# Mutational analysis of a minibinder against the SCUBE3 CUB domain

The target was the CUB domain of human signal peptide, CUB and EGF-like domain-containing protein 3 (SCUBE3): CGGELGEFTGYIESPNYPGNYPAGVECIWNINPPPKRKILIVVPEIFLPSEDECGDVLVMRKNSSPSSITTYETCQTYERPIAFTARSRKLWINFKTSEANSARGFQIPYVTY

The starting design was a minibinder of 63 residues: PQSIEASDEVVSPEEFKKLVRRLIRKVAKKMKESEKEENVSDELYEMFQVLKQILRIFAGEDA

The two are predicted to dock like this:
Amino acid sequence: CGGELGEFTGYIESPNYPGNYPAGVECIWNINPPPKRKILIVVPEIFLPSEDECGDVLVMRKNSSPSSITTYETCQTYERPIAFTARSRKLWINFKTSEANSARGFQIPYVTY
Amino acid sequence: PQSIEASDEVVSPEEFKKLVRRLIRKVAKKMKESEKEENVSDELYEMFQVLKQILRIFAGEDA
Repeated sequence: CGGELGEFTGYIESPNYPGNYPAGVECIWNINPPPKRKILIVVPEIFLPSEDECGDVLVMRKNSSPSSITTYETCQTYERPIAFTARSRKLWINFKTSEANSARGFQIPYVTY
Repeated sequence: PQSIEASDEVVSPEEFKKLVRRLIRKVAKKMKESEKEENVSDELYEMFQVLKQILRIFAGEDA
């Protein structure tokens, strides 16, 4: 899982979607939009384990640096769609799962414009 | 907790739908122009399909 995503459009998708993603994995995606374009990201829903410890986390940042500005972050299930625009030359996406429970995950469409 | 540090253009669902519809029109126009030259890229077609799916997602939320 992970890799360089298409610069115009694509999906950020957990492994095995719509089946359950595996425990103990880490996926890293990068979106490098064309110059001067923004990234519209839509999270229709996201299914993560209901535990309070944030074992399975999806993070989107401007780059891989821990100090980089976080565009989006969640470790909980949300079933209502949310959308946002990122104004960055790159988007770094990390999905890291614990060794414990798993869930259906996500399929997150994006477009650059 | 879910957090968002997106641009100042994070907007209401209604404004978001307007943006998506505008993008659909732009992509459709580009596809028509490329069709005249018989050079419609898979990327344009895929972008059009993704934008339509996004609009359908939010149509259900407005109900």

The site lay mostly on the target's β-strands. The binder's N-terminal segment ran alongside target T71 to E73 and led into a short strand near target R87. Its first helix faced target L40, V42, A83 and Y113, while its second crossed a largely nonpolar surface from target F8, past V111 and P109, to P81.

All structures and outcomes described here were computed predictions, and none came from experiment. Each round applied mutations to the current lead, the best design up to that point.

## 1. I4V and A6P

Predicted affinity after I4V and A6P stood about level with that of the starting design, which remained the current lead. In the N-terminal loop, the shorter valine lost isoleucine's packing against target I82 and F84, and proline gave up a marginal contact with target T71. Those contacts seemed dispensable in this background.

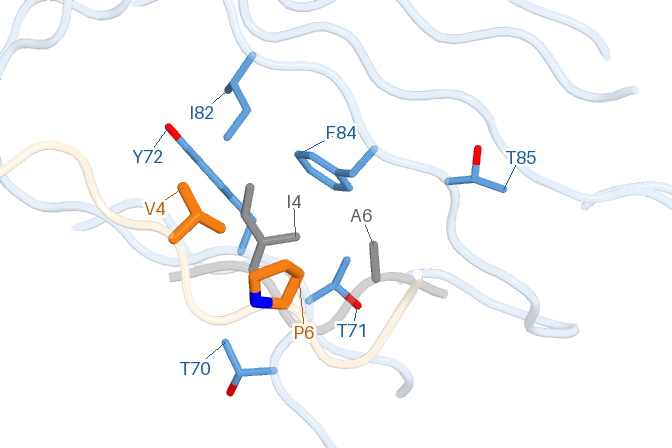
I4V and A6P, with old side chains in gray, new ones in orange, and target T70, T71, Y72, I82, F84 and T85 in blue. Throughout, dashed lines are the polar contacts of just the one model drawn; the discussion ignores those that don't recur across predictions.

## 2. Q2H and A6E

The modelled grip of the Q2H and A6E variant neither tightened nor loosened appreciably, and it was set aside. Binder Q2 had hydrogen-bonded to target Y72 and Y78 and rested against I82, whereas neither new loop residue held a steady contact. The contacts did not explain why this loss cost so little.

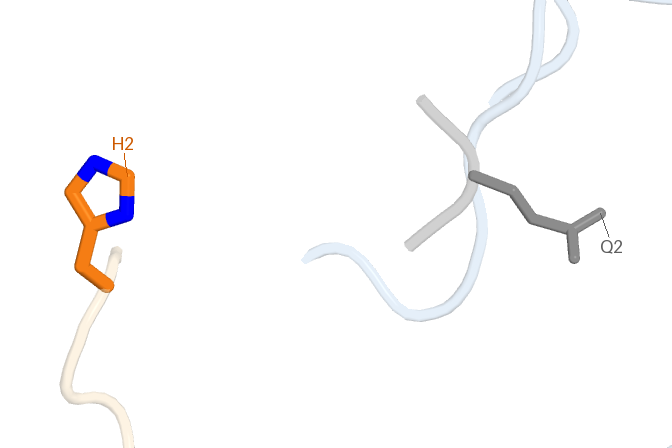
Q2H, with the old binder laid onto the new pose and no target residue near enough to draw.

## 3. E5S, V11L and F48Y

With E5S, V11L and F48Y in place, the binder was predicted to outbind the current lead, and replaced it. Serine kept the backbone hydrogen bond to target T71 but shed glutamate's packing on I69 to T71. Binder L11, unlike valine, lay against target A83 and paired with its backbone, while position 48 stayed out of the interface. The new anchor at loop position 11 was a plausible cause, although it was not isolated.

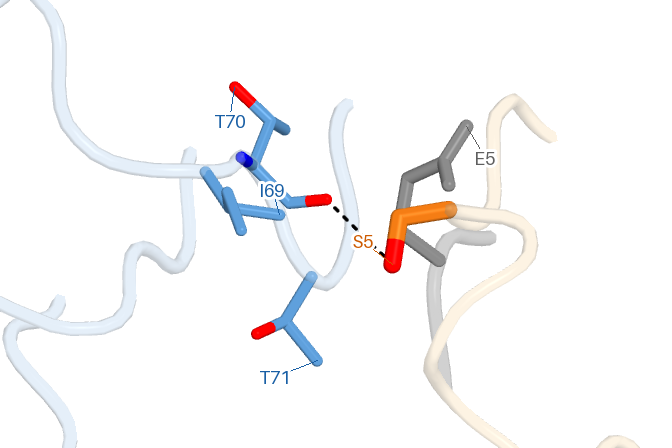
E5S beside target I69, T70 and T71.

## 4. Q2H and M47I

For Q2H and M47I, computed binding persisted essentially unchanged, and neither was kept. This time histidine hydrogen-bonded to target Y72 and lay against Y78 and I82. In the second helix, I47 retained target F8 and exchanged V111 for T9. A backbone bond to target Y72 appeared as one to T71 vanished, suggesting that gains and losses balanced.

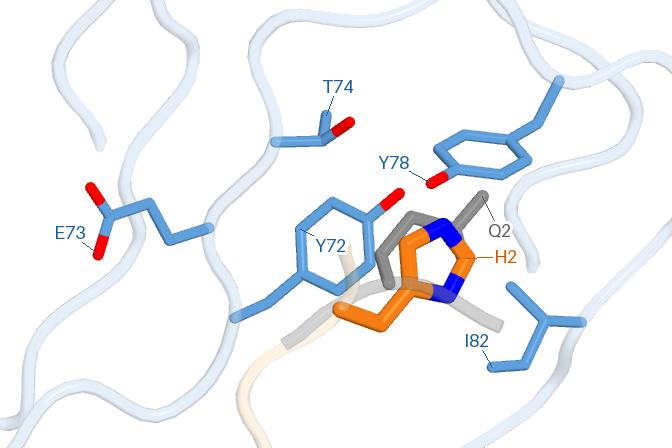
Q2H among target Y72, E73, T74, Y78 and I82.

## 5. Q2P and L11W

Adding Q2P and L11W made predicted binding tighter, and both were carried forward. Proline kept glutamine's contacts with target Y72, T74 and Y78 and added I82. Tryptophan preserved the backbone bond to target A83, extended the packing to F84 and hydrogen-bonded to T85. Its indole offered a broad face and a hydrogen-bond donor, both lacking in leucine, though either mutation could have contributed.

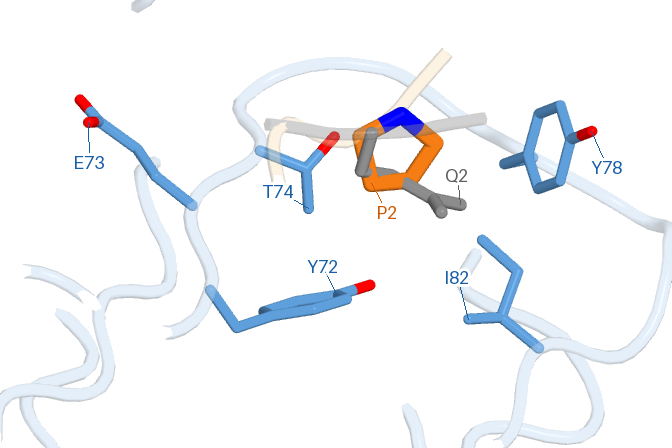
Q2P with target Y72, E73, T74, Y78 and I82.

## 6. S3H and I54M

S3H and I54M left the modelled binder holding the target more tightly, and the pair entered the current lead. Position 3 made the same backbone bond to target E73 as before. In the second helix, isoleucine had touched target V42 and P109, while methionine also reached L40, Y110 and V111. A long, flexible side chain probably fitted this hydrophobic surface better, but it was not tested alone.

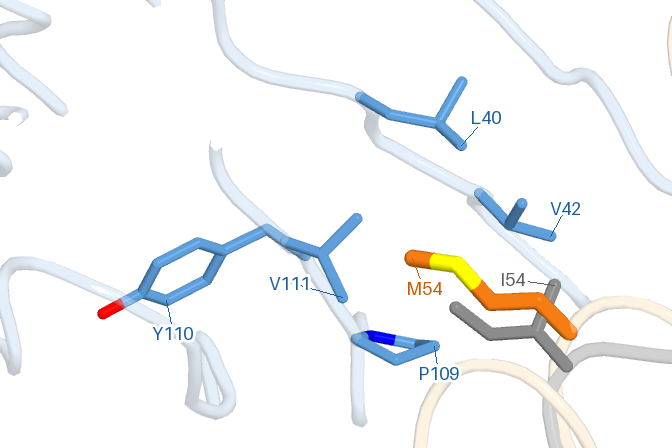
I54M against target L40, V42, P109, Y110 and V111.

## 7. E9D and L51K

Computed affinity after E9D and L51K stood roughly level with that of the current lead, which was retained. Aspartate preserved the strand's backbone bond to target T85 and added a salt bridge to R87. Lysine in the second helix only grazed target V111, where leucine had packed. The two effects may have cancelled, or both may have been small.

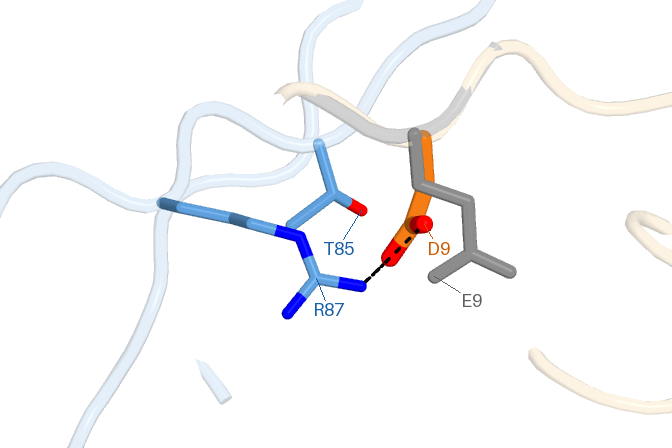
E9D near target T85 and R87.

## 8. D8A and V50I

The predicted grip of the D8A and V50I variant tightened, making it the current lead. In the binder's strand, alanine traded a hydrogen bond to the backbone of target R87 for nonpolar contact with F84, and binder residues 5 to 7 gained hydrogen bonds to target T70, T71 and R87. Isoleucine, one carbon larger than valine, added target T9 and G10 to Y11 and V111. A closer fit at either site could have accounted for the gain.

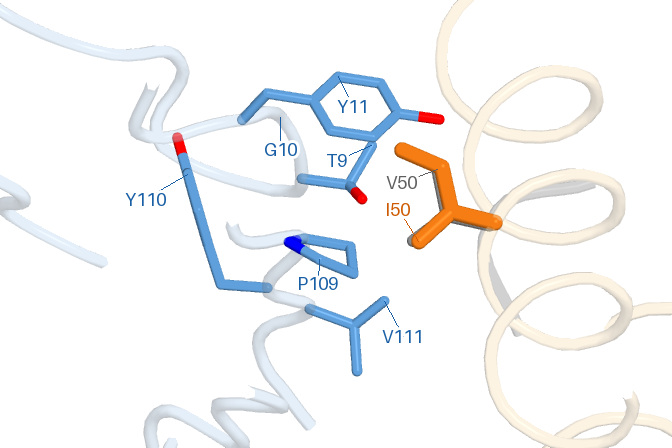
V50I with target T9 to Y11 and P109 to V111.

## 9. I4V, W11L and E35M

With I4V, W11L and E35M in place, the binder was predicted to underperform the current lead and was discarded. Valine lost target I82, and leucine lost both the contact with target F84 and the hydrogen bond to T85. Position 35 in the first helix made no lasting contact in either form, which pointed to the two smaller loop residues.

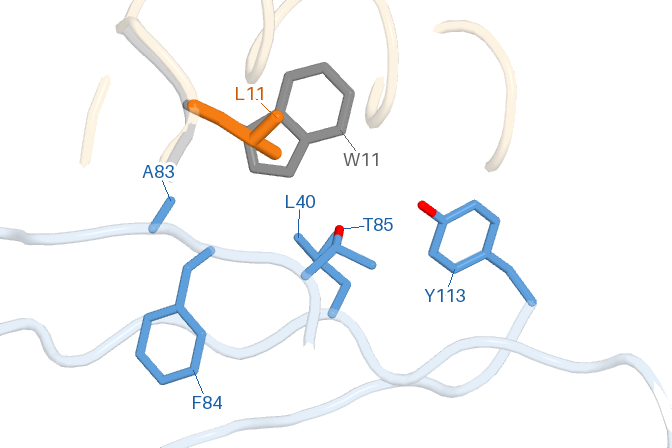
W11L with target L40, A83, F84, T85 and Y113.

## 10. I4V and W11L

For I4V and W11L alone, computed binding also deteriorated, and the current lead stood. E35M was therefore not needed for a decline. Valine exchanged target I82 for F84, while leucine kept only the backbone bond to target A83, with none of tryptophan's side-chain contacts.

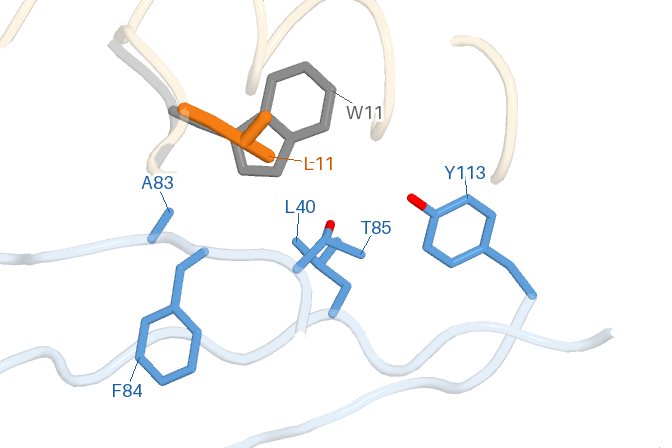
W11L beside target A83 to T85, with L40 and Y113 also drawn.

## 11. I4V and A63Q

Adding I4V and A63Q made little difference to predicted binding, and neither was adopted. Valine again exchanged target I82 for F84, and the binder's C-terminal residue remained free of the target. Because I4V was tolerated here, the losses in rounds 9 and 10 most likely came from removing W11.

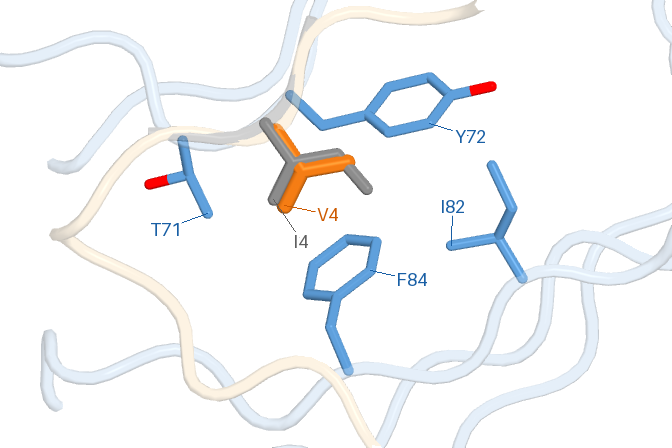
I4V among target T71, Y72, I82 and F84.

## 12. L19F, L23E and F58A

L19F, L23E and F58A left the modelled binder holding the target less tightly, and were rejected. In the first helix, F19 kept target L40 and Y113, but the charged E23 scarcely reached Y113, on which leucine had rested. In the second, alanine lost all of phenylalanine's contacts with target V42, P81, I82 and A83. Lost hydrophobic packing at 58, 23 or both was the likely cause.

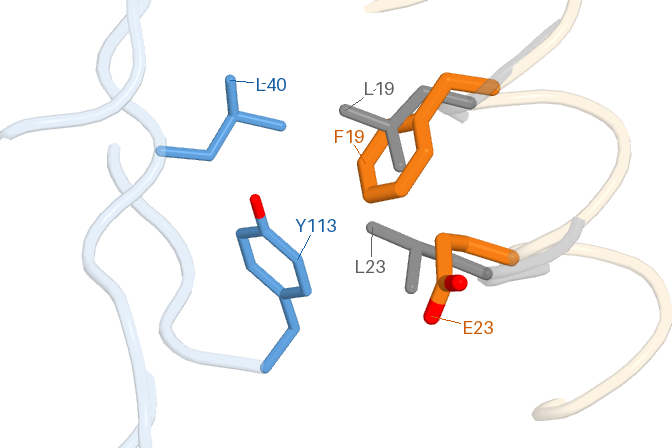
L19F and L23E facing target L40 and Y113.

## 13. A8I and M54L

Predicted affinity after A8I and M54L stood far below that of the current lead, so both were dropped. Isoleucine added target T71 to F84, while leucine kept target V42, P109 and V111 but lost Y110. Binder P2 also came away from target Y72, T74 and I82. Extra bulk at position 8 may have displaced the N-terminal loop, or branching at 54 may have fitted poorly.

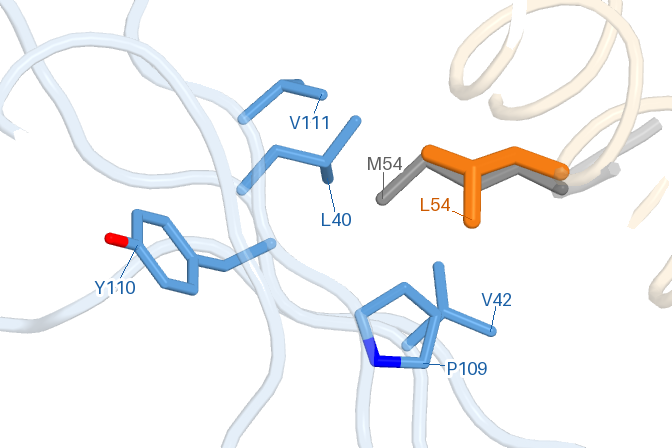
M54L against target L40, V42, P109, Y110 and V111.

## 14. E9I and F16R

The computed grip of the E9I and F16R variant was about the same, and the current lead stayed. Isoleucine kept the backbone bond to target T85 and leaned on R87. Arginine in the first helix lost target L40 and V42, but retained A83 and hydrogen-bonded to the backbone of P81. That polar contact may have compensated for the missing ring.

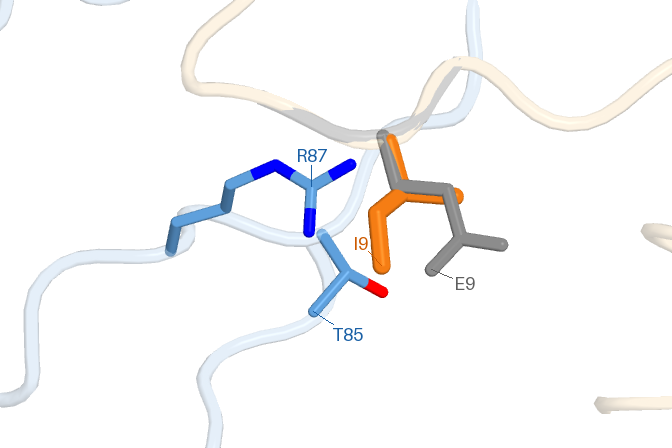
E9I near target T85 and R87.

## 15. E9Y, L51V and F58L

With E9Y, L51V and F58L in place, the binder was predicted to fall far short of the current lead and was not kept. Tyrosine maintained the backbone bond to target T85, and valine still met target V111. Leucine, however, held none of the ring's contacts with target V42 and P81 to A83. As in round 12, this implicated the loss of F58 without isolating it.

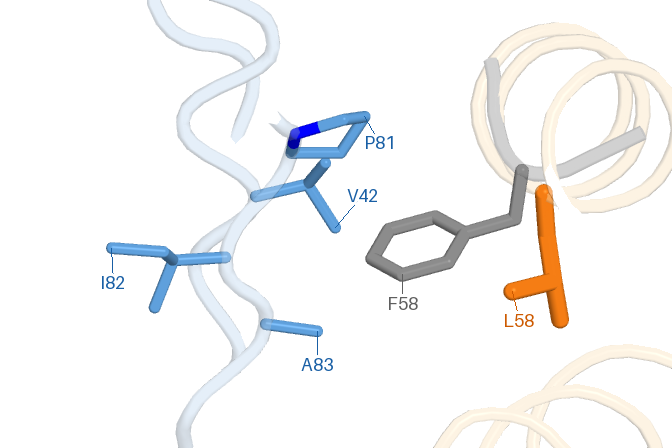
F58L with target V42, P81, I82 and A83.

## 16. L19W, E43F and M54W

For L19W, E43F and M54W, modelled binding deteriorated sharply, and the variant was abandoned. W19 lost target Y113, F43 lost target F8, and W54 lost target P109 and Y110. Hydrogen bonds from the binder's N-terminal loop were also disrupted. Each larger side chain touched less of the target, suggesting that the rings fitted poorly, although their effects could not be separated.

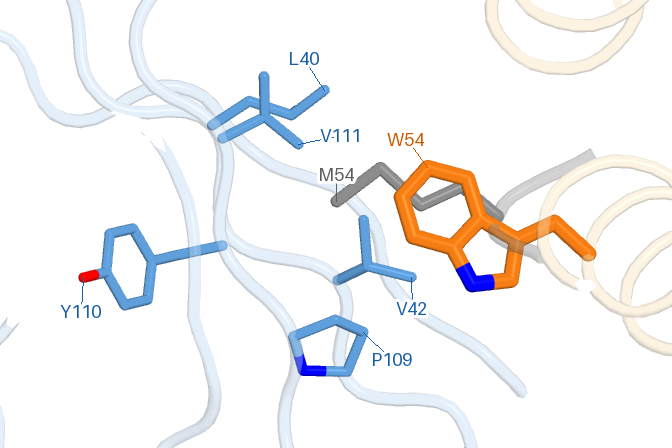
M54W with target L40, V42, P109, Y110 and V111.

## 17. E43D and E46H

Adding E43D and E46H left expected binding much as it was, and neither was carried forward. Aspartate still rested on target F8, while histidine only brushed target T9, where glutamate had packed. This end of the second helix seemed fairly tolerant.

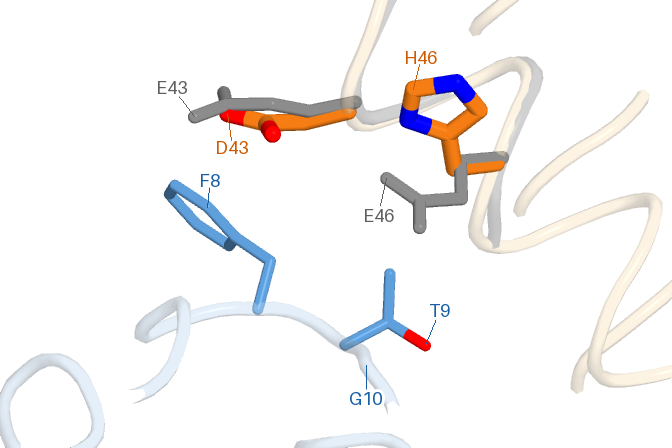
E43D and E46H beside target F8, T9 and G10.

## 18. F16P and E46H

F16P and E46H left the binder with a far weaker predicted hold, and were rejected. Proline kept target A83 but lost L40 and V42, and binder S7 and F58 lost contacts too. Histidine again only brushed target T9, a change tolerated in round 17, so proline was the likelier cause. Arginine had shed the same packing without evident harm, but proline offered no replacement hydrogen bond and may have distorted the first helix.

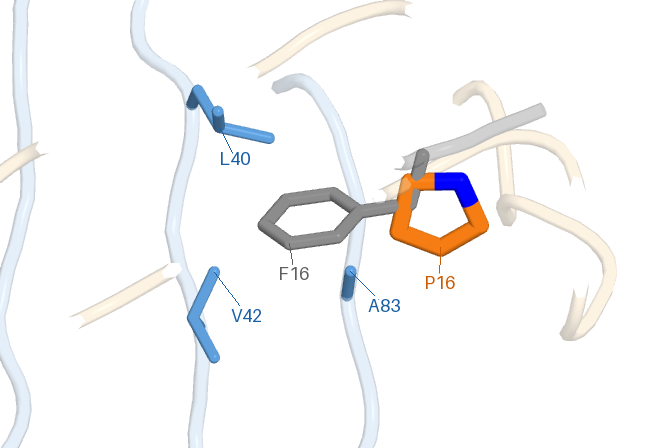
F16P facing target L40, V42 and A83.

## 19. L19V, L23M and E43I

Computed affinity after L19V, L23M and E43I stood about level with that of the current lead, which was kept. Valine withdrew from target L40 and Y113, but methionine, one helical turn away, now covered both and may have compensated. Isoleucine met target F8 as glutamate had.

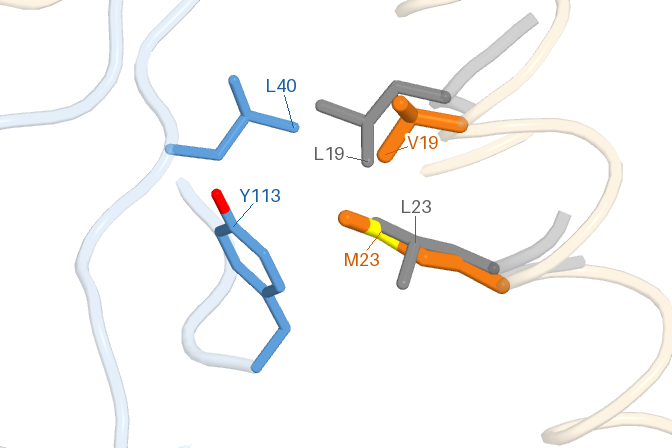
L23M and L19V facing target L40 and Y113.

## The best design and the preferences of the site

The best design emerged in round 8 and was predicted to bind far better than the start. It carried Q2P, S3H, E5S, D8A, V11W, F48Y, V50I and I54M.

Its sequence was: PPHISASAEVWSPEEFKKLVRRLIRKVAKKMKESEKEENVSDELYEMYQILKQMLRIFAGEDA

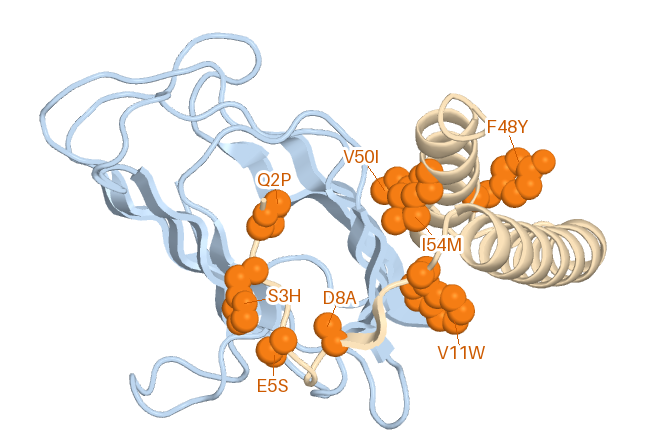
The final complex, with the target in pale blue, the binder in pale orange and side chains that differ from the start as orange spheres.

The predictions favored a binder that combined backbone pairing with closely fitted hydrophobic side chains. Binder positions 3, 5, 7, 9 and 11 bonded through their backbones to target E73, T71, R87, T85 and A83, respectively. The best-supported side-chain preference was tryptophan at 11, which covered target A83 and F84 and hydrogen-bonded to T85. Proline at 2 and a small alanine at 8 also belonged to improved designs, each introduced with another mutation.

On the helices, the models favored isoleucine at 50 against target T9 to Y11, flexible methionine at 54 across target V42 and P109 to V111, and phenylalanine at 58 against target V42 and P81 to A83. Nonpolar cover of target L40 and Y113 from position 19 or 23 also seemed useful. These preferences were all inferred from combined mutations. Binder positions 4, 9, 43 and 46 accepted some substitutions, and an added salt bridge to target R87 brought no evident net gain.

The predictions argued most directly against leucine in place of W11 and proline at 16. With less certainty about individual causes, they also disfavored shrinking F58, replacing M54 with leucine or tryptophan, placing a bulky branched residue at 8, and introducing a negative charge at 23.